The binder covered a stretch of β-sheet and its adjoining loops on a MORN repeat variant from Bacteroidota, a surface where aromatic and aliphatic side chains lay among acidic and basic ones. The starting design, a 66-residue minibinder, met it mainly through its second helix. Every structure and effect on binding described here came from computation, and none from experiment.

Target sequence: MKSPILLIASLVLFITGCSSNTTKEFIAGTYVSEDSSNYSMASDTLEIEESTDNNYFIHRKTGFRLIRNGKKGKRQYETEEWKALYDTSTKSLMEISKGKIITFYPKENKLAVGKREYKKIN

Starting binder sequence: QNEKEKEKELEKYEKMKKFLKFLLKILKKNAKELKENGLDASEVEELIEIAEMMLARVEFRMGELQ

Co-folded model of the target and the binder:
Amino acid sequence: MKSPILLIASLVLFITGCSSNTTKEFIAGTYVSEDSSNYSMASDTLEIEESTDNNYFIHRKTGFRLIRNGKKGKRQYETEEWKALYDTSTKSLMEISKGKIITFYPKENKLAVGKREYKKIN
Amino acid sequence: QNEKEKEKELEKYEKMKKFLKFLLKILKKNAKELKENGLDASEVEELIEIAEMMLARVEFRMGELQ
């Protein structure tokens, strides 16, 4: 005769363990977005790393290039450094300086900063 | 308060955008006239490229604020 108590206890452990850290495990990584117009391209990279106490550092690198007669110009870069706090109630990051909200969509392998969407590449 | 700062910054970028578009119109007209007269337009074309890069940056940052 088999004991159903062991099966129930195993199920409870799986349910409890599965729900605890899904968004927070997703946050760290590299995220990219591309934006283009008739005459230019912008590439945008967010590199997110976890620090201590729900703090995150975000290293942004944005590259701009012109497109003229089908020819791509040389890329010029700008960099930004953001600090953000994780809010457990909303499961989002708040960038401290300007109050930007960063929303995560792990099922879709992406994040959003306002209307700009970034796909996770690692 | 944060919305007010965002609106002021957007207004600044809109003024920059308008100026750059006006400047580009003038520069492109000058480059066209030089070429039509068989003259070298390479220096004006360089200024056009700089102004277009500035305009691309301004438009990107404006999109970020909205």
């Amino acid at each position: 005769m088999k004991s159903p108590i062991l099966l129930i206890a195993s199920l409870v452990l799986f349910i409890t363990g599965c729900s605890s850290n899904t968004t927070k495990e997703f946050i760290a990584g590299t995220y990219v977005s591309e934006d283009s117009s008739n005459y230019s391209m912008a590439s945008d990279t967010l590199e997110i790393e976890e620090s201590t106490d729900n703090n995150y550092f975000i290293h942004r690198k944005t590259g701009f290039r012109l497109i003229r007669n089908g020819k791509k110009g040389k890329r010029q870069y700008e960099t930004e450094e953001w600090k953000a706090l994780y809010d457990t109630s909303t499961k989002s990051l708040m960038e401290i300086s300007k109050g930007k909200i960063i929303t995560f969509y792990p099922k879709e392998n992406k994040l959003a900063v306002g209307k700009r969407e970034y796909k996770k590449i690692n | 308060q944060n919305e007010k700062e965002k609106e002021k910054e957007l207004e600044k970028y809109e003024k920059m955008k308008k100026f750059l578009k006006f400047l580009l119109k003038i520069l492109k007209k000058n480059a066209k006239e030089l070429k039509e007269n068989g003259l070298d337009a390479s220096e004006v074309e360089e200024l056009i490229e700089i102004a277009e890069m500035m305009l691309a940056r301004v438009e990107f940052r404006m999109g970020e604020l909205q």

Each trial was made on, and compared with, the best design so far, called the template. Residues belong to the binder unless identified as the target's.

Trial 1 put serine in place of Ala56, which rested against the target's Tyr39 and hydrogen-bonded to it through the backbone. Predicted affinity was far lower. The variant could not be placed reliably on the target, but a hydroxyl may have been unwelcome in a snug, nonpolar spot.

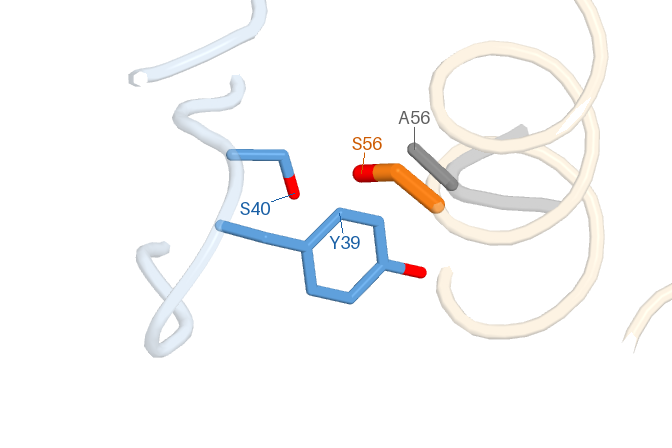
Serine (orange) in place of Ala56 (gray), laid onto the template's pose, with the target's Tyr39 and Ser40 (blue). These views use one predicted model apiece and draw its polar contacts as dashes; the discussion ignores those that don't recur across predictions.

Trial 2 tried tryptophan in place of the same Ala56, beside the target's Tyr39. It ranked far lower, and its pose was uncertain. Since a small polar residue and a large aromatic one both lost, the position probably needed to be both small and nonpolar.

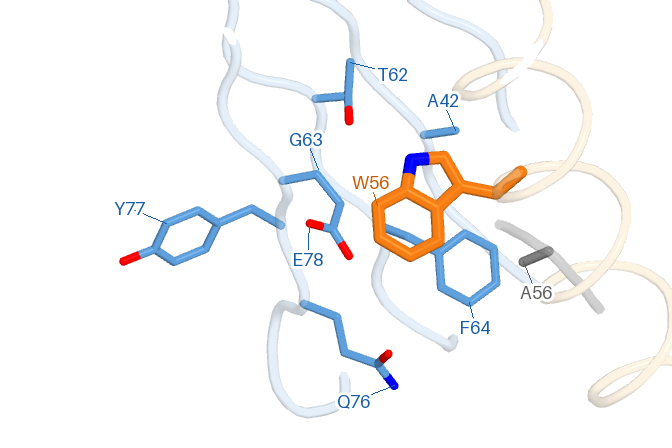
Tryptophan in place of Ala56, with target residues including Ala42, Phe64 and Gln76.

Trial 3 combined phenylalanine in place of Met53 with lysine in place of Arg61. The methionine lay against the target's Phe64, Arg65, Leu66 and Gln76, while the arginine formed salt bridges with the target's Glu78 and Glu80, close to its Arg60. The pair was predicted to bind far more weakly, and no dependable pose emerged. A rigid ring might have fitted poorly, or lysine might have failed to span both glutamates.

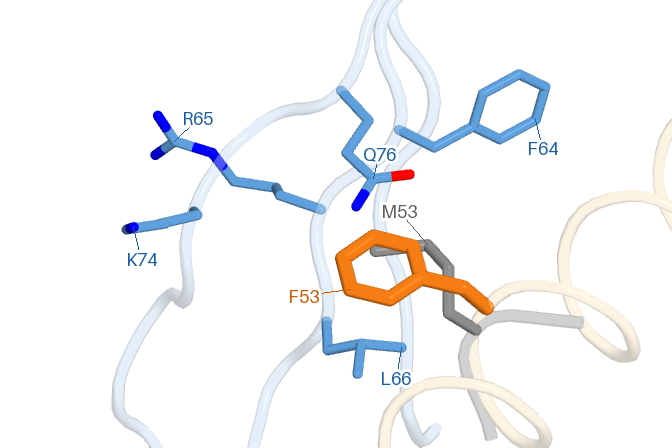
Phenylalanine in place of Met53, with the target's Phe64, Arg65, Leu66 and Gln76.

Trial 4 introduced asparagine in place of Arg57, which touched the target's Phe64, hydrogen-bonded to its Gln76 and paired with its Glu78. Predicted affinity fell steeply. The binding mode was unresolved, though a short, neutral side chain seemed unlikely to do all of those jobs.

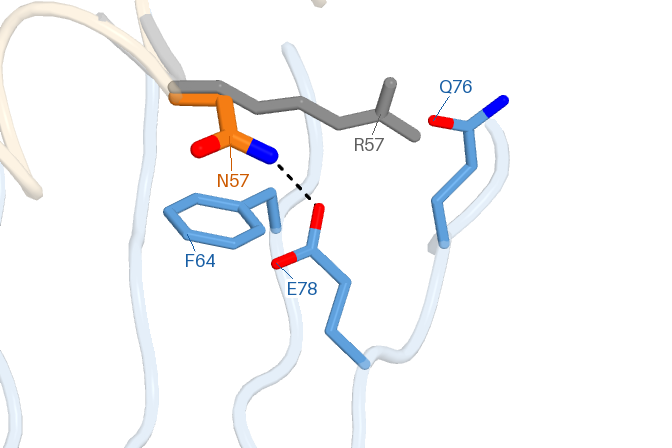
Asparagine in place of Arg57, with the target's Phe64, Gln76 and Glu78.

Trial 5 put isoleucine in place of Glu52 and arginine in place of Gln66. The glutamate leaned on the target's Leu66 and formed a salt bridge with its Arg68; the terminal glutamine only grazed the target's Lys115. The variant ranked lower, without a trustworthy pose. Removing the acid was a plausible cause, but the mutations were not separated.

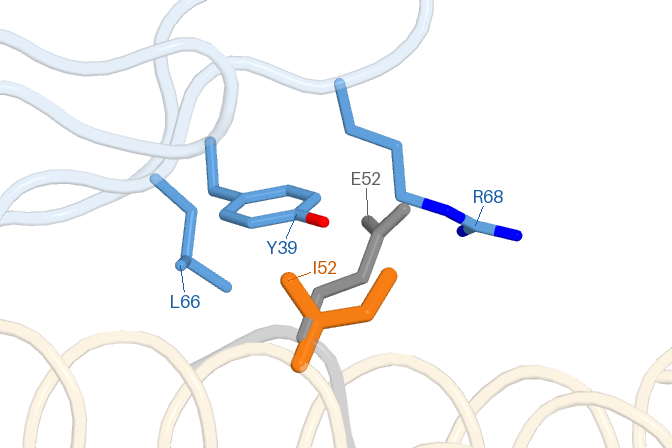
Isoleucine in place of Glu52, with the target's Tyr39, Leu66 and Arg68.

Trial 6 tested aspartate in place of Glu64, which bridged to the target's Arg60 and Arg116 but also sat near its acidic Asp44 and Glu80. Predicted affinity was higher, and this design became the template. Asp64 kept both salt bridges and remained near the target's Glu80, but was no longer close to its Asp44. Phe60 also gained a backbone hydrogen bond to the target's Arg116. The shorter acid probably preserved the attraction with less repulsion.

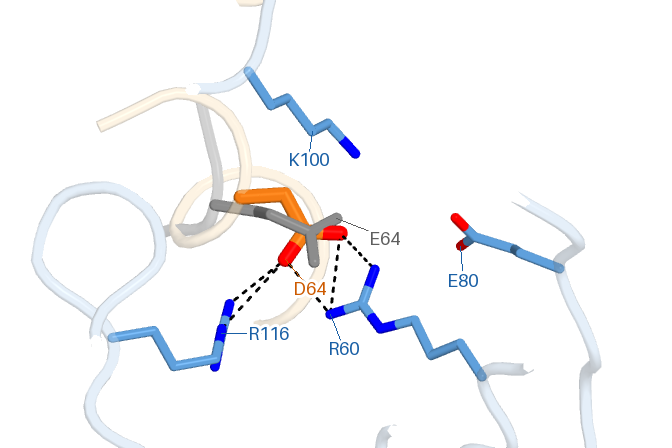
Aspartate in place of Glu64, with the target's Arg60, Glu80, Lys100 and Arg116.

Trial 7 put arginine in place of both Glu5 and Lys28, first-helix residues with no lasting target contact. The ranking was about the same, so the template stayed. Arg5 just brushed the target's Ser97 and Arg28 found no steady partner, which suggested that both were peripheral.

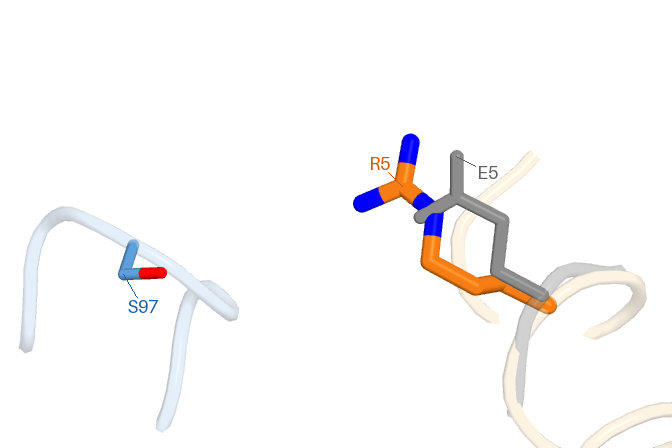
Arginine in place of Glu5, with the target's Ser97.

Trial 8 tried leucine in place of Asp64, the partner of the target's Arg60 and Arg116. The design was predicted to bind far more weakly and had no well-defined pose. A hydrocarbon could not pair with those arginines, so the charge appeared to be worth more than any relief from repulsion.

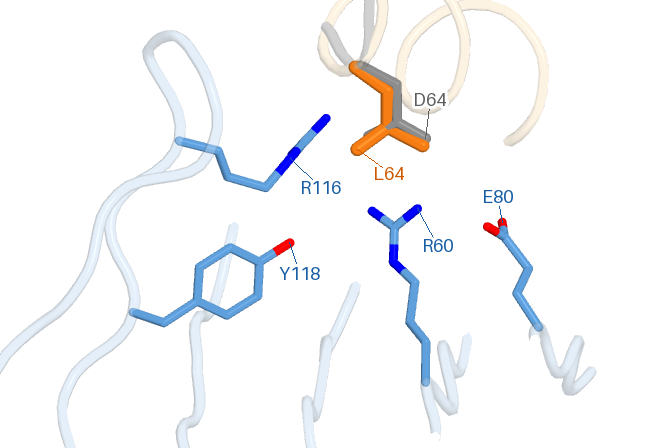
Leucine in place of Asp64, laid onto the template's pose, with the target's Arg60, Glu80 and Arg116.

Trial 9 introduced aspartate in place of Lys6, which had no stable contact with the target. Predicted affinity was essentially unchanged, and the mutation was not kept. Asp6 formed a salt bridge with the target's Lys98, and Asp64 gained a backbone hydrogen bond to the target's Lys100, but Glu49 lost a bridge to the target's Arg68. The gains and the loss may have cancelled.

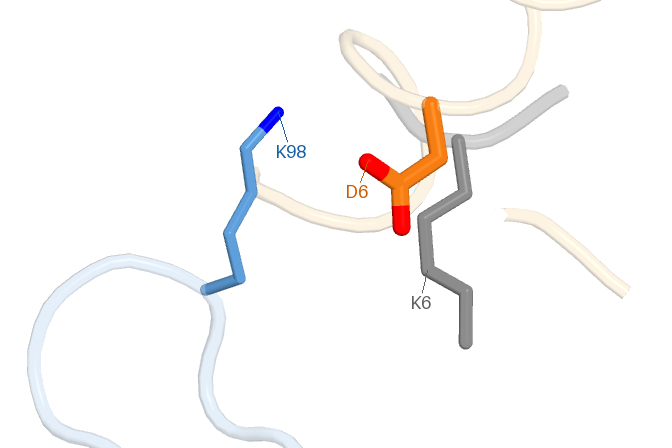
Aspartate in place of Lys6, with the target's Lys98.

Trial 10 put proline in place of Gln66, which skimmed the target's Gly114 and Lys115. The variant ranked lower. Proline held no steady contact, though so faint a loss hardly explained the result; its constrained backbone may also have mattered.

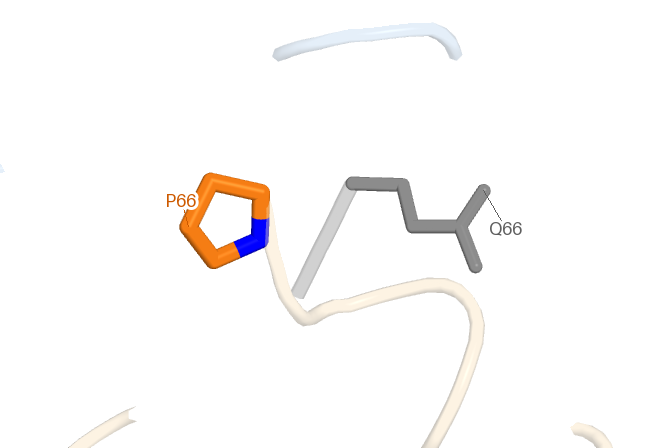
Proline in place of Gln66, with no target residue near enough to draw.

Trial 11 repeated asparagine in place of Arg57, now on the Asp64 template, where the arginine engaged the target's Phe64, Gln76 and Glu78. Predicted affinity was again far lower. Asn57 made only a hydrogen bond to the target's Glu78, and Ala56 lost its packing and hydrogen bond with the target's Tyr39. Removing length and charge apparently loosened the neighboring part of the helix too.

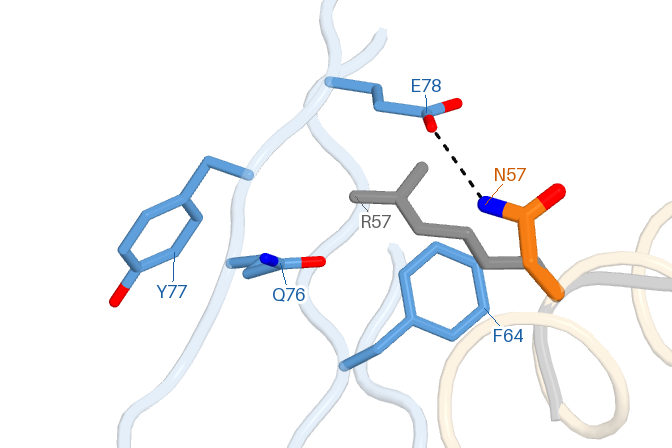
Asparagine in place of Arg57, with the target's Phe64, Gln76, Tyr77 and Glu78.

Trial 12 tested alanine in place of Glu52, which contacted the target's Leu66 and Arg68. It ranked far lower. Alanine still touched the leucine, but the salt bridge was gone. Ala56 also parted from the target's Tyr39, and Glu9 from the target's Lys98, although Asp64 gained a backbone hydrogen bond to the target's Lys100. In keeping with trial 5, the acid seemed to help seat the helix.

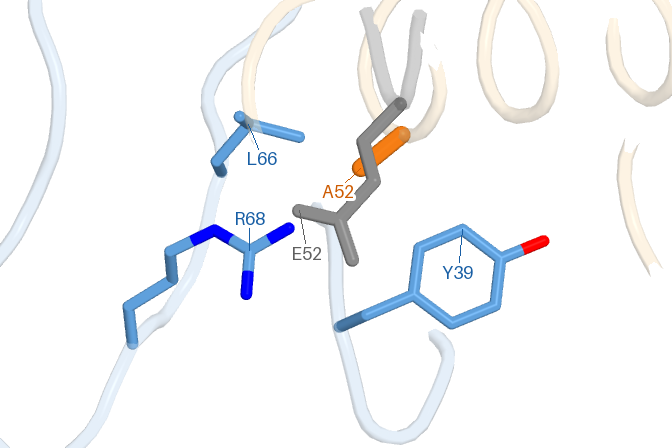
Alanine in place of Glu52, with the target's Tyr39, Leu66 and Arg68.

Trial 13 put aspartate in place of Glu45, another salt-bridge partner of the target's Arg68. Predicted affinity held about level, and the template was retained. Asp45 scarcely reached the arginine, so this bridge looked more dispensable than the one from Glu52.

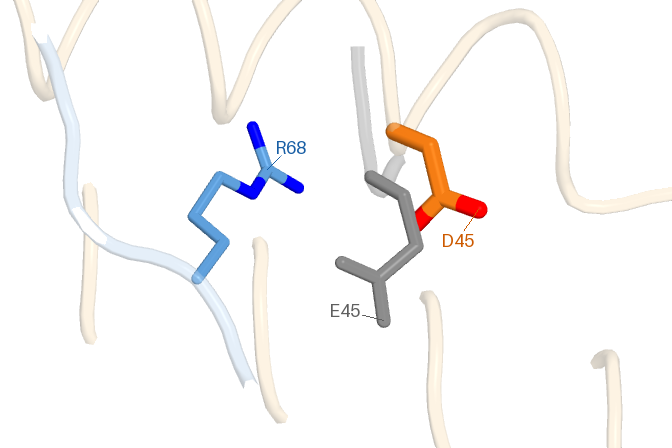
Aspartate in place of Glu45, with the target's Arg68.

Trial 14 paired methionine in place of Leu47, which had no regular target contact, with proline in place of Gln66, which lightly touched the target's Gly114 and Lys115. The design was predicted to bind more weakly. Neither new residue engaged the target, and Glu9 lost its bridge to the target's Lys98. Given trial 10, the proline alone could have accounted for the decline.

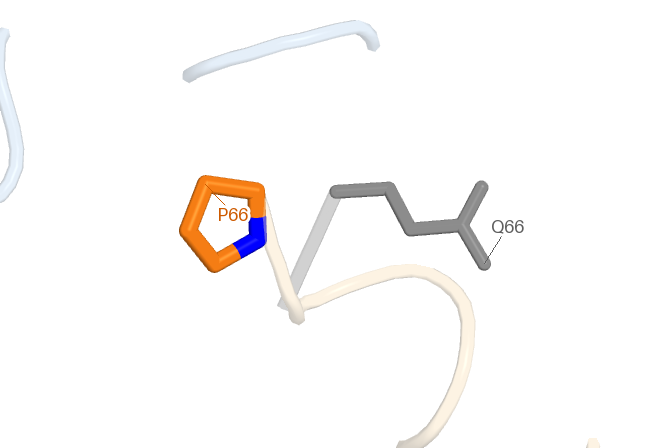
Proline in place of Gln66, with no target residue within drawing range.

Trial 15 combined leucine in place of Ala56, next to the target's Tyr39, with aspartate in place of Phe60. The phenylalanine lay across the target's Ala42, Asp44, Thr62, Phe64 and Arg116. Predicted affinity was far lower, and the placement was unreliable. Leucine may have crowded the tyrosine, while aspartate would have given up broad packing and brought an acid near the target's Asp44; either might have sufficed.

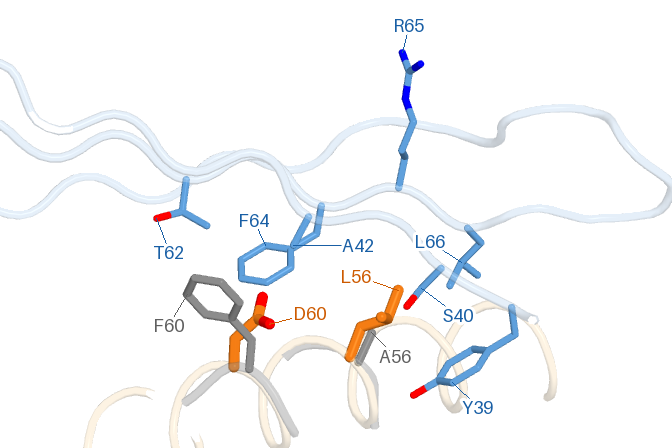
Aspartate in place of Phe60 and leucine in place of Ala56, laid onto the template's pose, with target residues including Tyr39, Ala42 and Phe64.

Trial 16 put aspartate in place of Glu9, which paired with the target's Lys98, and lysine in place of Phe60, which covered the patch around the target's Thr62 and Phe64. It ranked far lower, with no convincing pose. Loss of the ring, shared with trial 15, was the likelier cause, although neither trial isolated it.

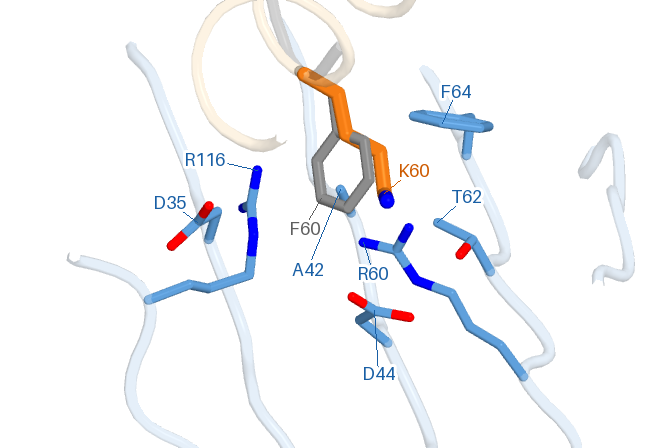
Lysine in place of Phe60, laid onto the template's pose, with target residues including Asp44, Thr62, Phe64 and Arg116.

Trial 17 introduced glutamine in place of Asn2 and lysine in place of Arg57. The asparagine grazed the target's Lys98, and the arginine engaged the target's Phe64, Gln76 and Glu78. The variant was predicted to bind far more tightly and became the template. Gln2 only brushed the target's Lys98 and Gly99, while Lys57 reproduced arginine's packing, hydrogen bond and salt bridge. That fitted a need for a long, positive side chain, but the contacts did not explain so large a gain, and neither mutation could be credited alone.

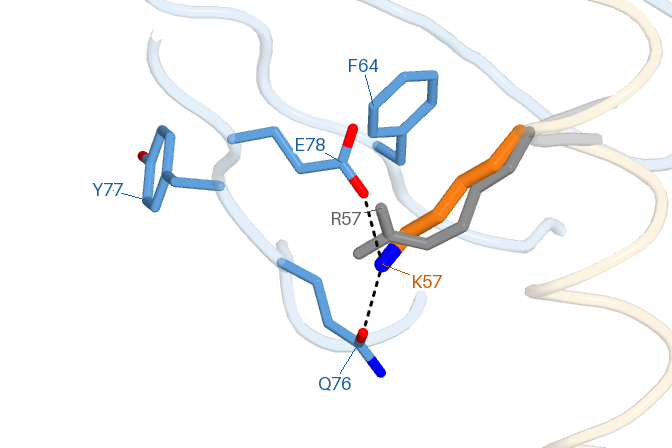
Lysine in place of Arg57, with the target's Phe64, Gln76, Tyr77 and Glu78.

Trial 18 tried tryptophan in place of Ile48, which made no consistent target contact. The ranking barely moved, and the mutation was left out. Trp48 lay against the target's Arg68, Glu52 gained packing with the target's Tyr39, and Met53 with the target's Arg65. However, Glu45 lost its bridge to the target's Arg68, so the ring may simply have traded one modest interaction for another.

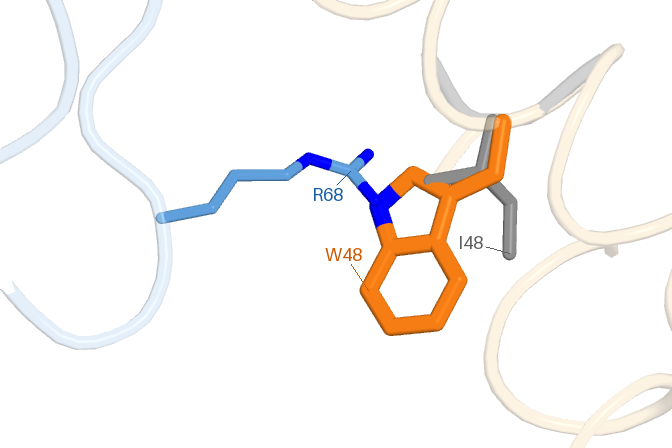
Tryptophan in place of Ile48, with the target's Arg68.

The best design was that of trial 17, carrying glutamine in place of Asn2, lysine in place of Arg57 and aspartate in place of Glu64. Its predicted affinity was far higher than the starting design's, and its interface was modelled with confidence.

Final binder sequence: QQEKEKEKELEKYEKMKKFLKFLLKILKKNAKELKENGLDASEVEELIEIAEMMLAKVEFRMGDLQ

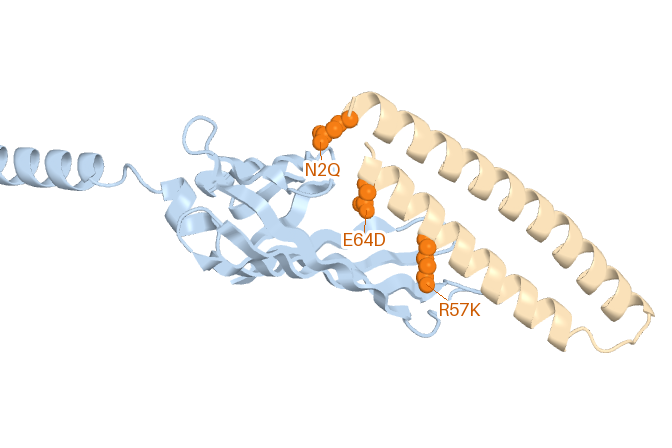
The final complex, with the target pale blue, the binder pale orange and the side chains changed from the start as orange spheres.

Overall, the predictions favored a helix with a nonpolar center and well-placed charges around it. The center had a small Ala56 against the target's Tyr39, flanked by Leu55 and Glu59, with Met53 and Phe60 covering the sheet around the target's Phe64; those last two were changed only alongside other mutations. The favored charges were glutamate at 52 for the target's Arg68, a long positive side chain at 57 for its Glu78, and a short acid at 64 for its Arg60 and Arg116, with Arg61 retained opposite the target's Glu78 and Glu80. The predictions argued against polarity or bulk at 56, neutral residues at 52, 57 or 64, proline at 66 and, less certainly, charge at 60. Extra peripheral contacts from positions 6 and 48 brought no clear predicted benefit.